The starting design was a 73-residue minibinder set against a bacterial uroporphyrinogen decarboxylase (URO-D) domain-containing protein. All structures and effects on binding described here were computed predictions, not measurements.

Target sequence: MSPKDFDEFVMSYEPKLIDKVHSYGYLTIVHSRGKVNDFLEKFRDMGTDGLNVLEPPPMGDVILADAKKKIGKDICLIGNIEYSDLSACPNEEIEQKVKNCIKDAGENGGFILSPCSFCYEIPIPKKTSDNCITMIESCRKYGQYPLKF

Starting binder sequence: QPDRPRALFIIEINPDAESEDEEEQFEEMMRAFDQGLSPEELARVAERLQQRMRERRGPSDPSDVPVYRVEVQ

A model of the two together, with the target as the first chain:
Amino acid sequence: MSPKDFDEFVMSYEPKLIDKVHSYGYLTIVHSRGKVNDFLEKFRDMGTDGLNVLEPPPMGDVILADAKKKIGKDICLIGNIEYSDLSACPNEEIEQKVKNCIKDAGENGGFILSPCSFCYEIPIPKKTSDNCITMIESCRKYGQYPLKF
Amino acid sequence: QPDRPRALFIIEINPDAESEDEEEQFEEMMRAFDQGLSPEELARVAERLQQRMRERRGPSDPSDVPVYRVEVQ
Repeated sequence: MSPKDFDEFVMSYEPKLIDKVHSYGYLTIVHSRGKVNDFLEKFRDMGTDGLNVLEPPPMGDVILADAKKKIGKDICLIGNIEYSDLSACPNEEIEQKVKNCIKDAGENGGFILSPCSFCYEIPIPKKTSDNCITMIESCRKYGQYPLKF
Repeated sequence: QPDRPRALFIIEINPDAESEDEEEQFEEMMRAFDQGLSPEELARVAERLQQRMRERRGPSDPSDVPVYRVEVQ
């Protein structure tokens, strides 16, 4: 989708809905997968309260520090640990990825550390479960304010 | 006094896929707001729209993701 198509097909509807949602005292999160870097400022202009997934390379193109700089004052950023990493990486690598996310997007709040998707396997594989625990523990360790990097 | 939202709207935007059904869903949600429906009723409207999309497209279609989802506290 080009920026022009995004304006015609998304920006013509969603800001109106978001305004309506806000008029009732409710909040919005936009959930958008894939390569969304070209649309970050449009999500800000749309008026959404939160933006999820912020998919990093290679599946997406979001660099979290850049997104924080561009739109982080206006939007709560939610993401961006890949599920494939939770299923495949060593615990130490997950810890470092969480630390990096908080370093890149955690300053002044407005960031929620989250996987890009949730586990859909039943029962959840042990490696994935251990890495989810590692992710949560790492978030508690590095997410204490004031941040220390 | 708690500073919690009573409802959270999740708006799905897929820049790689377009469907005329997104406009239909938008218009139906706006009509539901104009009727003054409660957050719980709005959540049911969103669920009915989701079910209709699944029936049209089948469960494996990537564009089967609903445009709107409502989470009520």

The binder's first strand lay alongside a target strand, with backbone hydrogen bonds running from binder residues 7, 9, 11 and 13 to the target's Leu27, Ile29 and His31. The binder's first helix rested on a neighboring helical surface, where its Phe26, Met30 and Phe33 gathered around the target's Leu17 and its Asp34 formed a salt bridge with the target's Lys20. From the second strand, the binder's Tyr68 hydrogen-bonded to the target's Glu14. Each new design was made from the running best and compared with it.

## Design 1: position 19

With lysine in place of Ser19, predicted binding was improved. The serine, in the binder's first helix, had made no steady contact with the target, whereas the lysine lay against the target's Phe9. Lysine has a long hydrocarbon stem beneath its charged tip, which probably let it cover an aromatic surface beyond the reach of serine. This design became the running best.

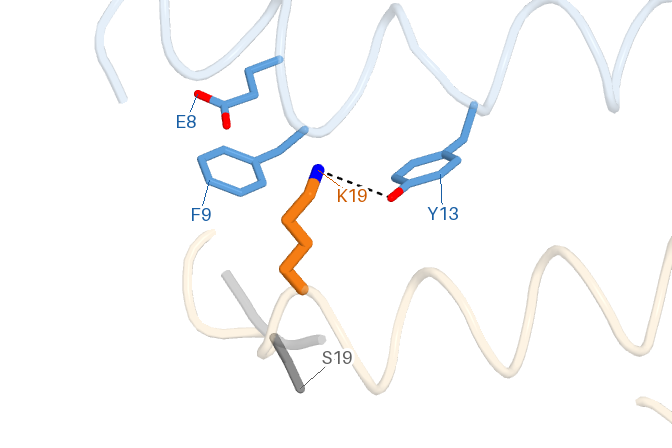
Lysine in place of Ser19 near the target's Glu8, Phe9 and Tyr13, with the old binder laid onto the new pose, the old side chain gray, the new one orange and target residues blue. Dashes in these pictures mark polar contacts in a single prediction; only those that persist from model to model count as bonds in the text.

## Design 2: position 7

Leucine in place of Ala7 reduced predicted binding. Both side chains touched the target's Tyr26, but with leucine this end of the first strand lost its backbone hydrogen bond to the target's Leu27. The binder's Leu8 also left the target's Leu27 and Thr28, and the binder's Phe9 traded the target's Tyr26 for Leu17. The extra bulk seemed to have disturbed the strand pairing, and alanine was retained.

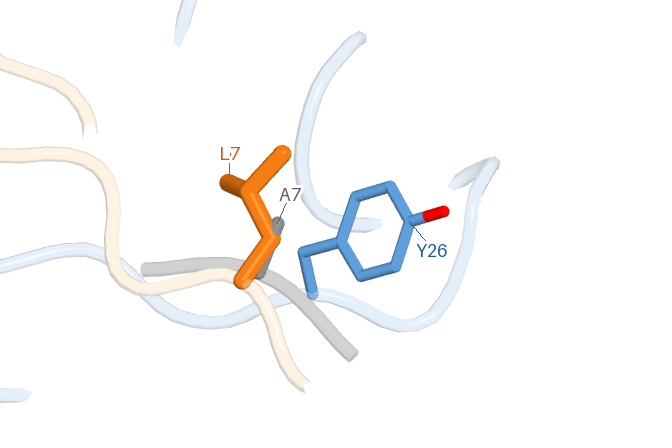
Leucine in place of Ala7, beside the target's Tyr26.

## Design 3: position 9

Putting tyrosine in place of the binder's Phe9 caused a large decrease in predicted affinity. The phenylalanine had sat against the target's Val21 and Tyr26 while its backbone bonded to Leu27 and Ile29. With tyrosine, the binder could no longer be placed reliably. The added hydroxyl may have found neither room nor a partner in this largely nonpolar site. The running best stood.

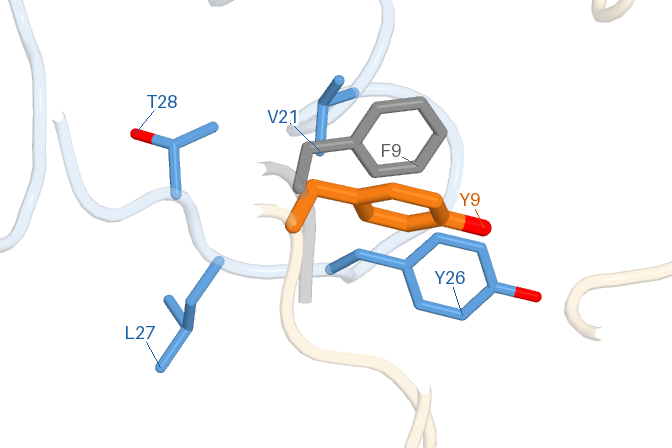
Tyrosine in place of the binder's Phe9, with the target's Val21, Tyr26, Leu27 and Thr28.

## Design 4: position 67

Predicted affinity increased with leucine in place of Val67. This loop residue only grazed the target's Glu14, both before and after. The new contact appeared elsewhere, between Met29 in the binder's first helix and the target's Leu17. The larger side chain may have acted indirectly, by adjusting how the binder's own parts fitted together. Leu67 joined Lys19 in the running best.

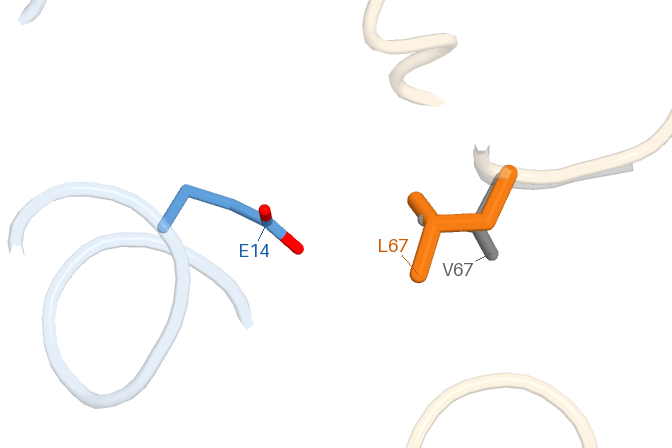
Leucine in place of Val67, near the target's Glu14.

## Design 5: position 15

Tryptophan in place of Pro15 lowered predicted affinity. From the loop after the first strand, proline had touched the target's Met1. Tryptophan kept that contact and also reached the target's Phe6, but the binder's Met29 came away from the target's Leu17. Proline restricts the backbone, and its hold on the loop may have been worth more than the added aromatic contact. It was kept.

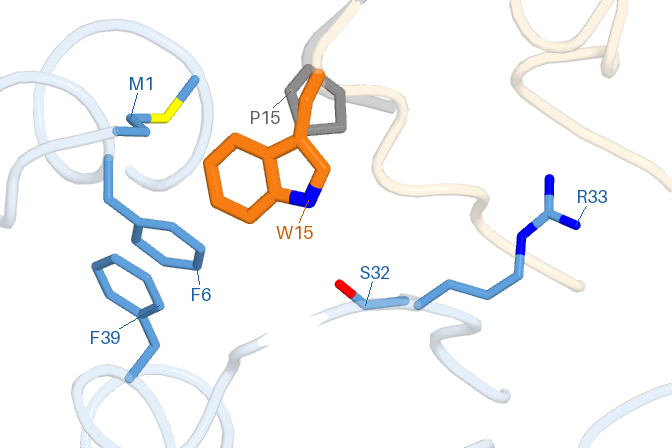
Tryptophan in place of Pro15, with the target's Met1, Phe6, Ser32, Arg33 and Phe39.

## Design 6: positions 9, 19 and 42

This design combined tyrosine in place of the binder's Phe9, arginine in place of Lys19 and lysine in place of Leu42, and predicted binding was greatly reduced. The original residues had met the target at Val21 and Thr28, at Phe9, and faintly at Tyr26, respectively. No dependable arrangement of the complex emerged afterward. Tyrosine alone had done similar damage in design 3, so it could have been sufficient here, and the other substitutions could not be judged. None was adopted.

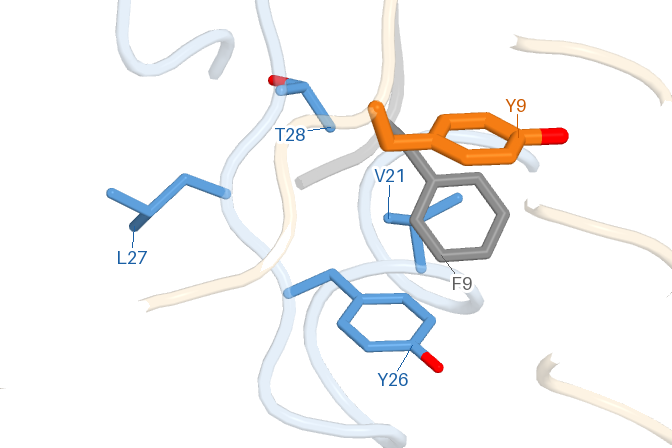
Tyrosine in place of the binder's Phe9 in design 6, with the target's Val21, Tyr26, Leu27 and Thr28.

## Design 7: position 7

Leucine in place of Ala7, now in a binder carrying Leu67, sharply reduced predicted binding. The leucine again touched the target's Tyr26 and again lacked the backbone bond to Leu27. The binder's Phe9 and Phe33 gained contact with the target's Leu17, but the binder's Leu8 lost the target's Thr28, and its Ile11 lost both Leu17 and Thr28. As before, the strand appeared to shift around the larger residue. Alanine stayed.

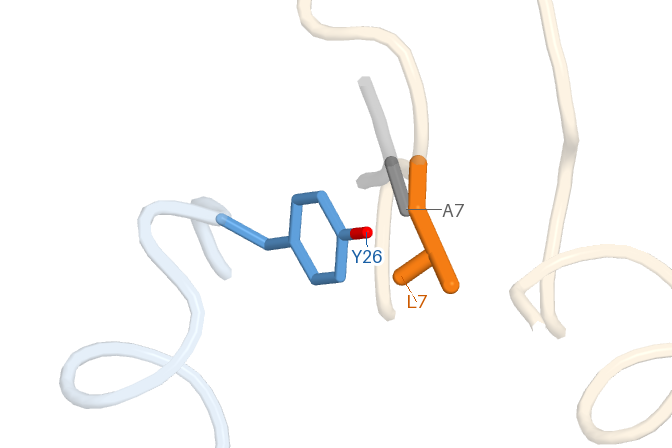
Leucine in place of Ala7 in design 7, next to the target's Tyr26.

## Design 8: position 63

Predicted affinity decreased with aspartate in place of Ser63. Neither residue made lasting contact with the target from this binder loop, so the contacts did not explain the result. The substitution was dropped.

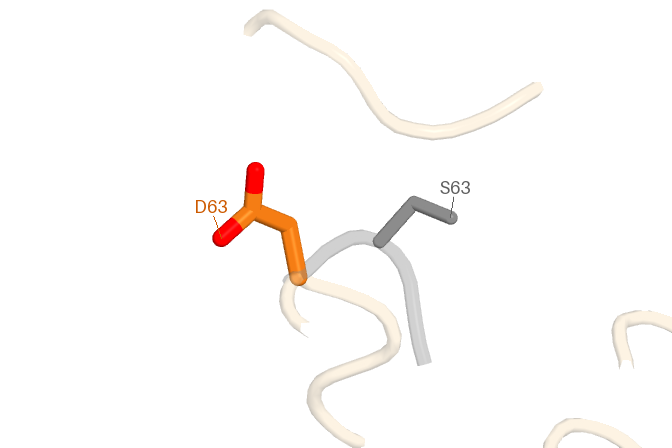
Aspartate in place of Ser63, with no target residue close enough to be drawn.

## Design 9: position 13

Lysine in place of Ile13 brought a steep fall in predicted affinity. The isoleucine, on the first strand, had nestled against the target's Val10, Val30 and Ser32. Lysine kept the Ser32 contact and the backbone bond to His31, and even formed a salt bridge with the target's Glu14, but it gave up both valines. The binder's Ile11 also lost the target's Glu14, Leu17 and Thr28. A new ion pair apparently could not repay the lost hydrophobic contact, and isoleucine remained.

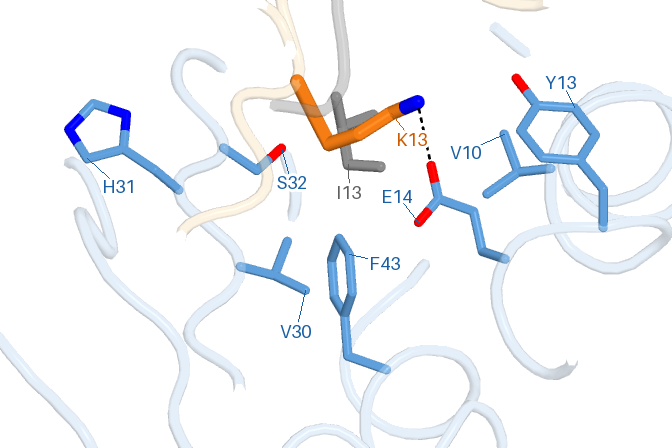
Lysine in place of Ile13, among the target's Val10, Tyr13, Glu14, Val30, His31, Ser32 and Phe43.

## Design 10: position 68

With tryptophan in place of Tyr68, predicted binding was much reduced. Tyrosine had lain against the target's Glu14 and Leu17 and hydrogen-bonded to the glutamate. With tryptophan, the binder's position became uncertain. Its ring system is larger and presents its hydrogen-bond donor at a different position, so it probably could not reproduce that fit. The running best kept tyrosine.

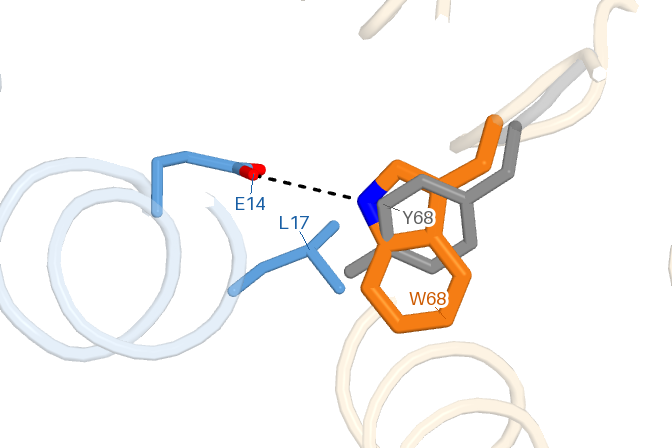
Tryptophan in place of Tyr68, with the target's Glu14 and Leu17.

## Design 11: position 23

Isoleucine in place of Glu23 also cut predicted affinity heavily. The glutamate had rested against the target's Tyr13, and without it no trustworthy model of the complex was obtained. Isoleucine branches close to the backbone and lacks a polar tip, so it may have suited both the binder's first helix and the tyrosine's hydroxyl less well. It was not carried forward.

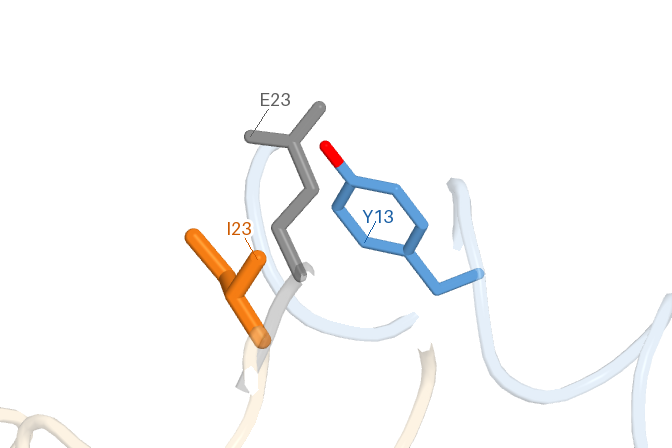
Isoleucine in place of Glu23, beside the target's Tyr13.

## Design 12: position 68

When the binder carried leucine in place of Tyr68, predicted binding was strongly reduced. Leucine only brushed the target's Leu17 and offered no hydrogen bond to Glu14. Farther off, the binder's Ala7 lost its backbone bond to the target's Leu27, and its Met29 lost the target's Leu17. Together with design 10, this suggested that the site needed both tyrosine's shape and its hydroxyl. Tyr68 was again retained.

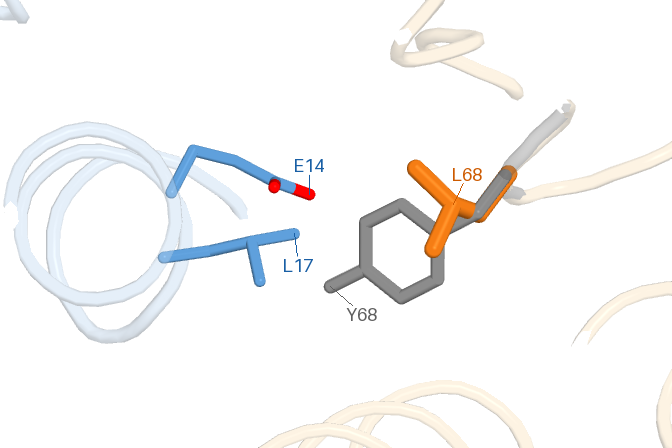
Leucine in place of Tyr68, with the target's Glu14 and Leu17.

## Design 13: position 42

A large drop in predicted affinity followed from alanine in place of Leu42. The leucine, in the binder's second helix, had only skimmed the target's Tyr26, yet without it the binder found no reliable placement. So faint a contact could hardly explain the loss. Leu42 more likely supported the binder's own fold, and it was left in place.

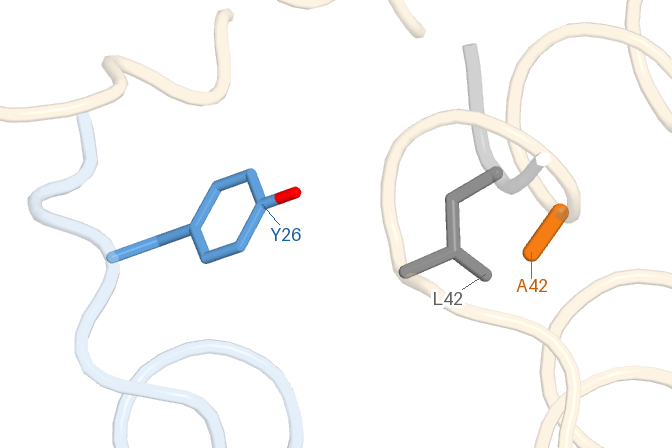
Alanine in place of Leu42, near the target's Tyr26.

## Design 14: position 8

Serine in place of Leu8 reduced predicted binding. Leucine had stretched across the target's Leu27, Thr28 and Ile29, while the small, polar serine made only glancing contact with Leu27 and Ile29. The backbone bond from the binder's Ala7 to the target's Leu27 disappeared, as did the contact of its Met29 with the target's Leu17. A sizeable nonpolar side chain here seemed to help hold the paired strands together, and serine was set aside.

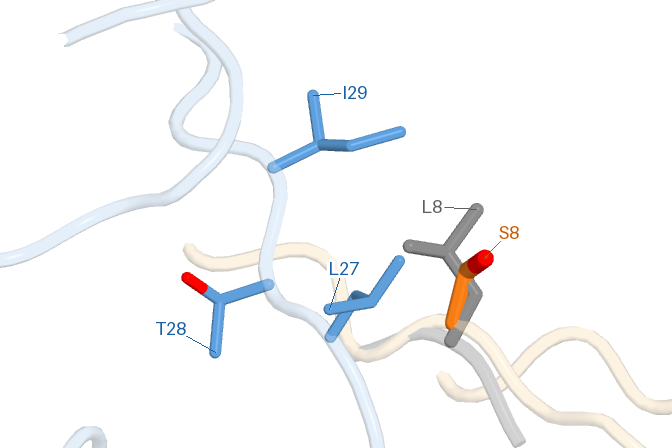
Serine in place of Leu8, with the target's Leu27, Thr28 and Ile29.

## Design 15: position 12

Predicted affinity fell markedly with tryptophan in place of Glu12. The glutamate had both touched and hydrogen-bonded to the target's His31. Tryptophan preserved the contact but not the bond, and the binder's Pro15 drew away from the target's Met1. The histidine appeared to favor a hydrogen-bond acceptor over a large ring, so the running best kept its glutamate.

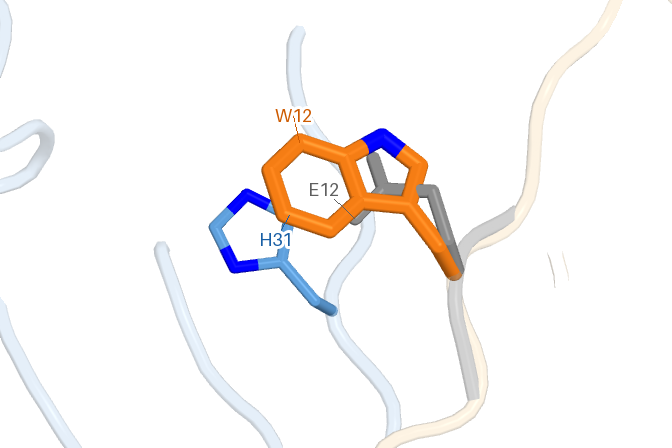
Tryptophan in place of Glu12, beside the target's His31.

## Design 16: positions 7, 8 and 9

With leucine in place of Ala7, isoleucine in place of Leu8 and leucine in place of the binder's Phe9, predicted binding was improved. This time Leu7 touched the target's Tyr26 while keeping the backbone bond to Leu27. Ile8 covered the same target residues as the leucine before it. Leu9 kept its backbone bonds and the target's Val21, exchanging Thr28 for Leu17. The binder's Phe33 also gained the target's Leu17, although its Ile11 lost Leu17 and Thr28.

Leucine at position 7 had been unfavorable on its own, so its neighbors evidently mattered. Perhaps the smaller residue at position 9 made room for it, but no substitution could be credited individually. All three entered the running best.

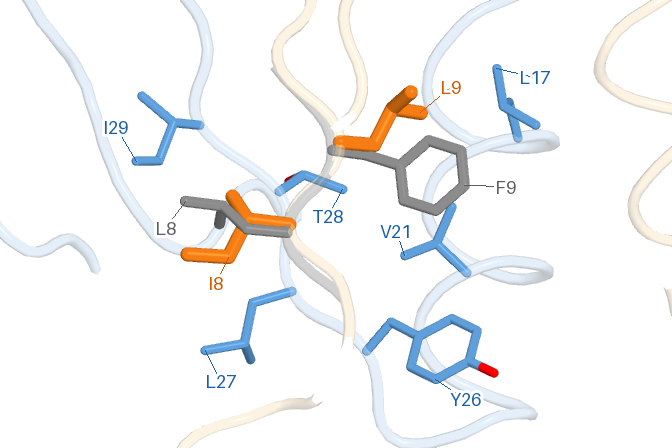
Leucine in place of the binder's Phe9 and isoleucine in place of Leu8, with the target's Leu17, Val21, Tyr26, Leu27, Thr28 and Ile29.

## Design 17: position 11

Methionine in place of Ile11 decreased predicted affinity. It kept the backbone bonds to the target's Ile29 and His31 and the contacts with Glu14 and Ile18, and it added Thr28, so the contacts alone did not account for the decrease. Branched isoleucine favors strands and may have held this one more firmly than flexible methionine. Isoleucine was retained.

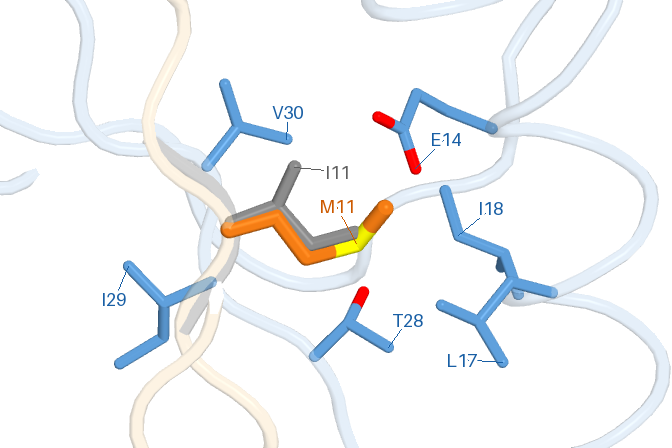
Methionine in place of Ile11, with the target's Glu14, Leu17, Ile18, Thr28, Ile29 and Val30.

## Design 18: positions 8, 10 and 13

Leucine in place of Ile8, valine in place of Ile10 and proline in place of Ile13 together left predicted binding greatly reduced. Contacts at positions 8 and 10 stayed the same, and the binder's Leu9 gained the target's Thr28. Pro13, however, kept only the target's Val30, losing Val10, Ser32 and the backbone bond to His31. The binder's Glu12 lost its hydrogen bond to that histidine too. Proline has no backbone NH to donate, making it the likeliest cause, though it was not tested alone. The set was discarded.

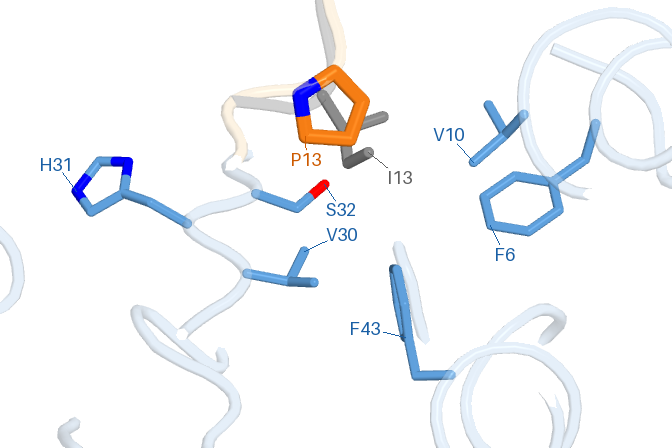
Proline in place of Ile13, with the target's Phe6, Val10, Val30, His31, Ser32 and Phe43.

## Design 19: position 6

For methionine in place of Arg6, predicted affinity decreased. In the loop before the first strand, methionine made fuller contact with the target's Tyr26 than arginine had, so the contacts gave no reason for the loss. The running best kept arginine.

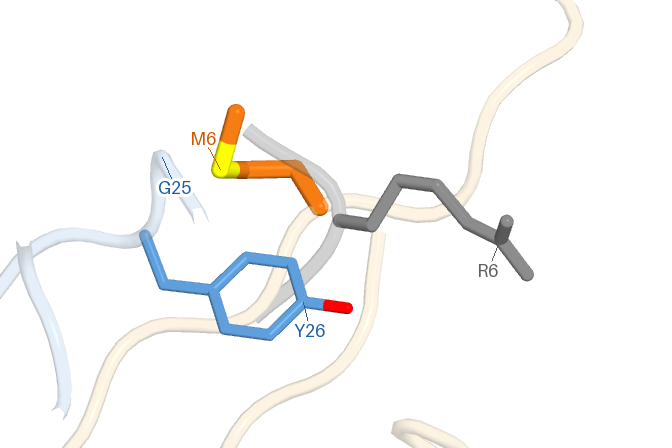
Methionine in place of Arg6, near the target's Gly25 and Tyr26.

## The final design

The overall best was design 16, which differed from the start by Leu7, Ile8, Leu9, Lys19 and Leu67. Its predicted binding was greatly improved over the starting design, and its interface was modelled with confidence.

Final binder sequence: QPDRPRLILIIEINPDAEKEDEEEQFEEMMRAFDQGLSPEELARVAERLQQRMRERRGPSDPSDVPLYRVEVQ

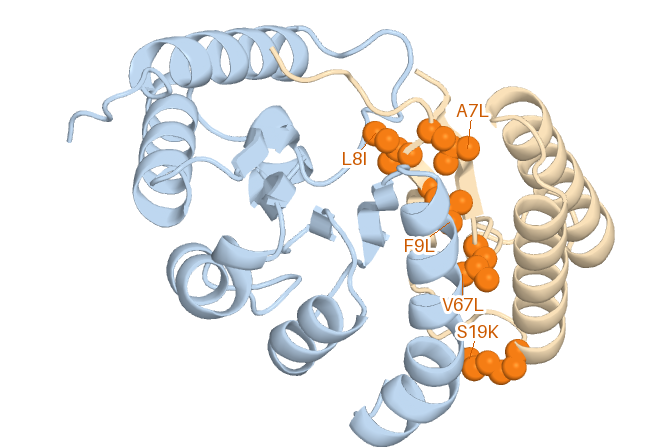
The final complex, with the target pale blue, the binder pale orange and the side chains that differ from the start shown as orange spheres.

## What the predictions favored at this target

The predictions favored a binder strand with unbroken backbone pairing to the target's Leu27, Ile29 and His31. Along it, binder positions 7 to 9 did best as leucine, isoleucine and leucine taken together. Isoleucine suited position 11, against the target's Glu14 and Ile18, and position 13, against its Val10 and Val30. Polar contacts were favored at particular spots, with the binder's Glu12 bonding to the target's His31, Tyr68 to Glu14 and, in the final model, Glu23 to Tyr13.

On the binder's first helix, the long side chain of Lys19 was favored against the target's Phe9. The nonpolar Phe26, Met29, Met30 and Phe33 surrounded the target's Leu17, and Asp34 paired with the target's Lys20, though none of these was varied. At or beyond the edge of the interface, the binder's Arg6, Pro15, Leu42, Ser63 and Leu67 were preferred over the alternatives tried.

The predictions disfavored enlarging binder position 7 on its own, a small polar residue at 8, tyrosine at 9, lysine or probably proline at 13, and trading the hydrogen-bonding residues for purely bulky or hydrophobic ones. An added contact was no guarantee of better predicted binding, especially when it came at the cost of strand pairing or existing hydrophobic contact.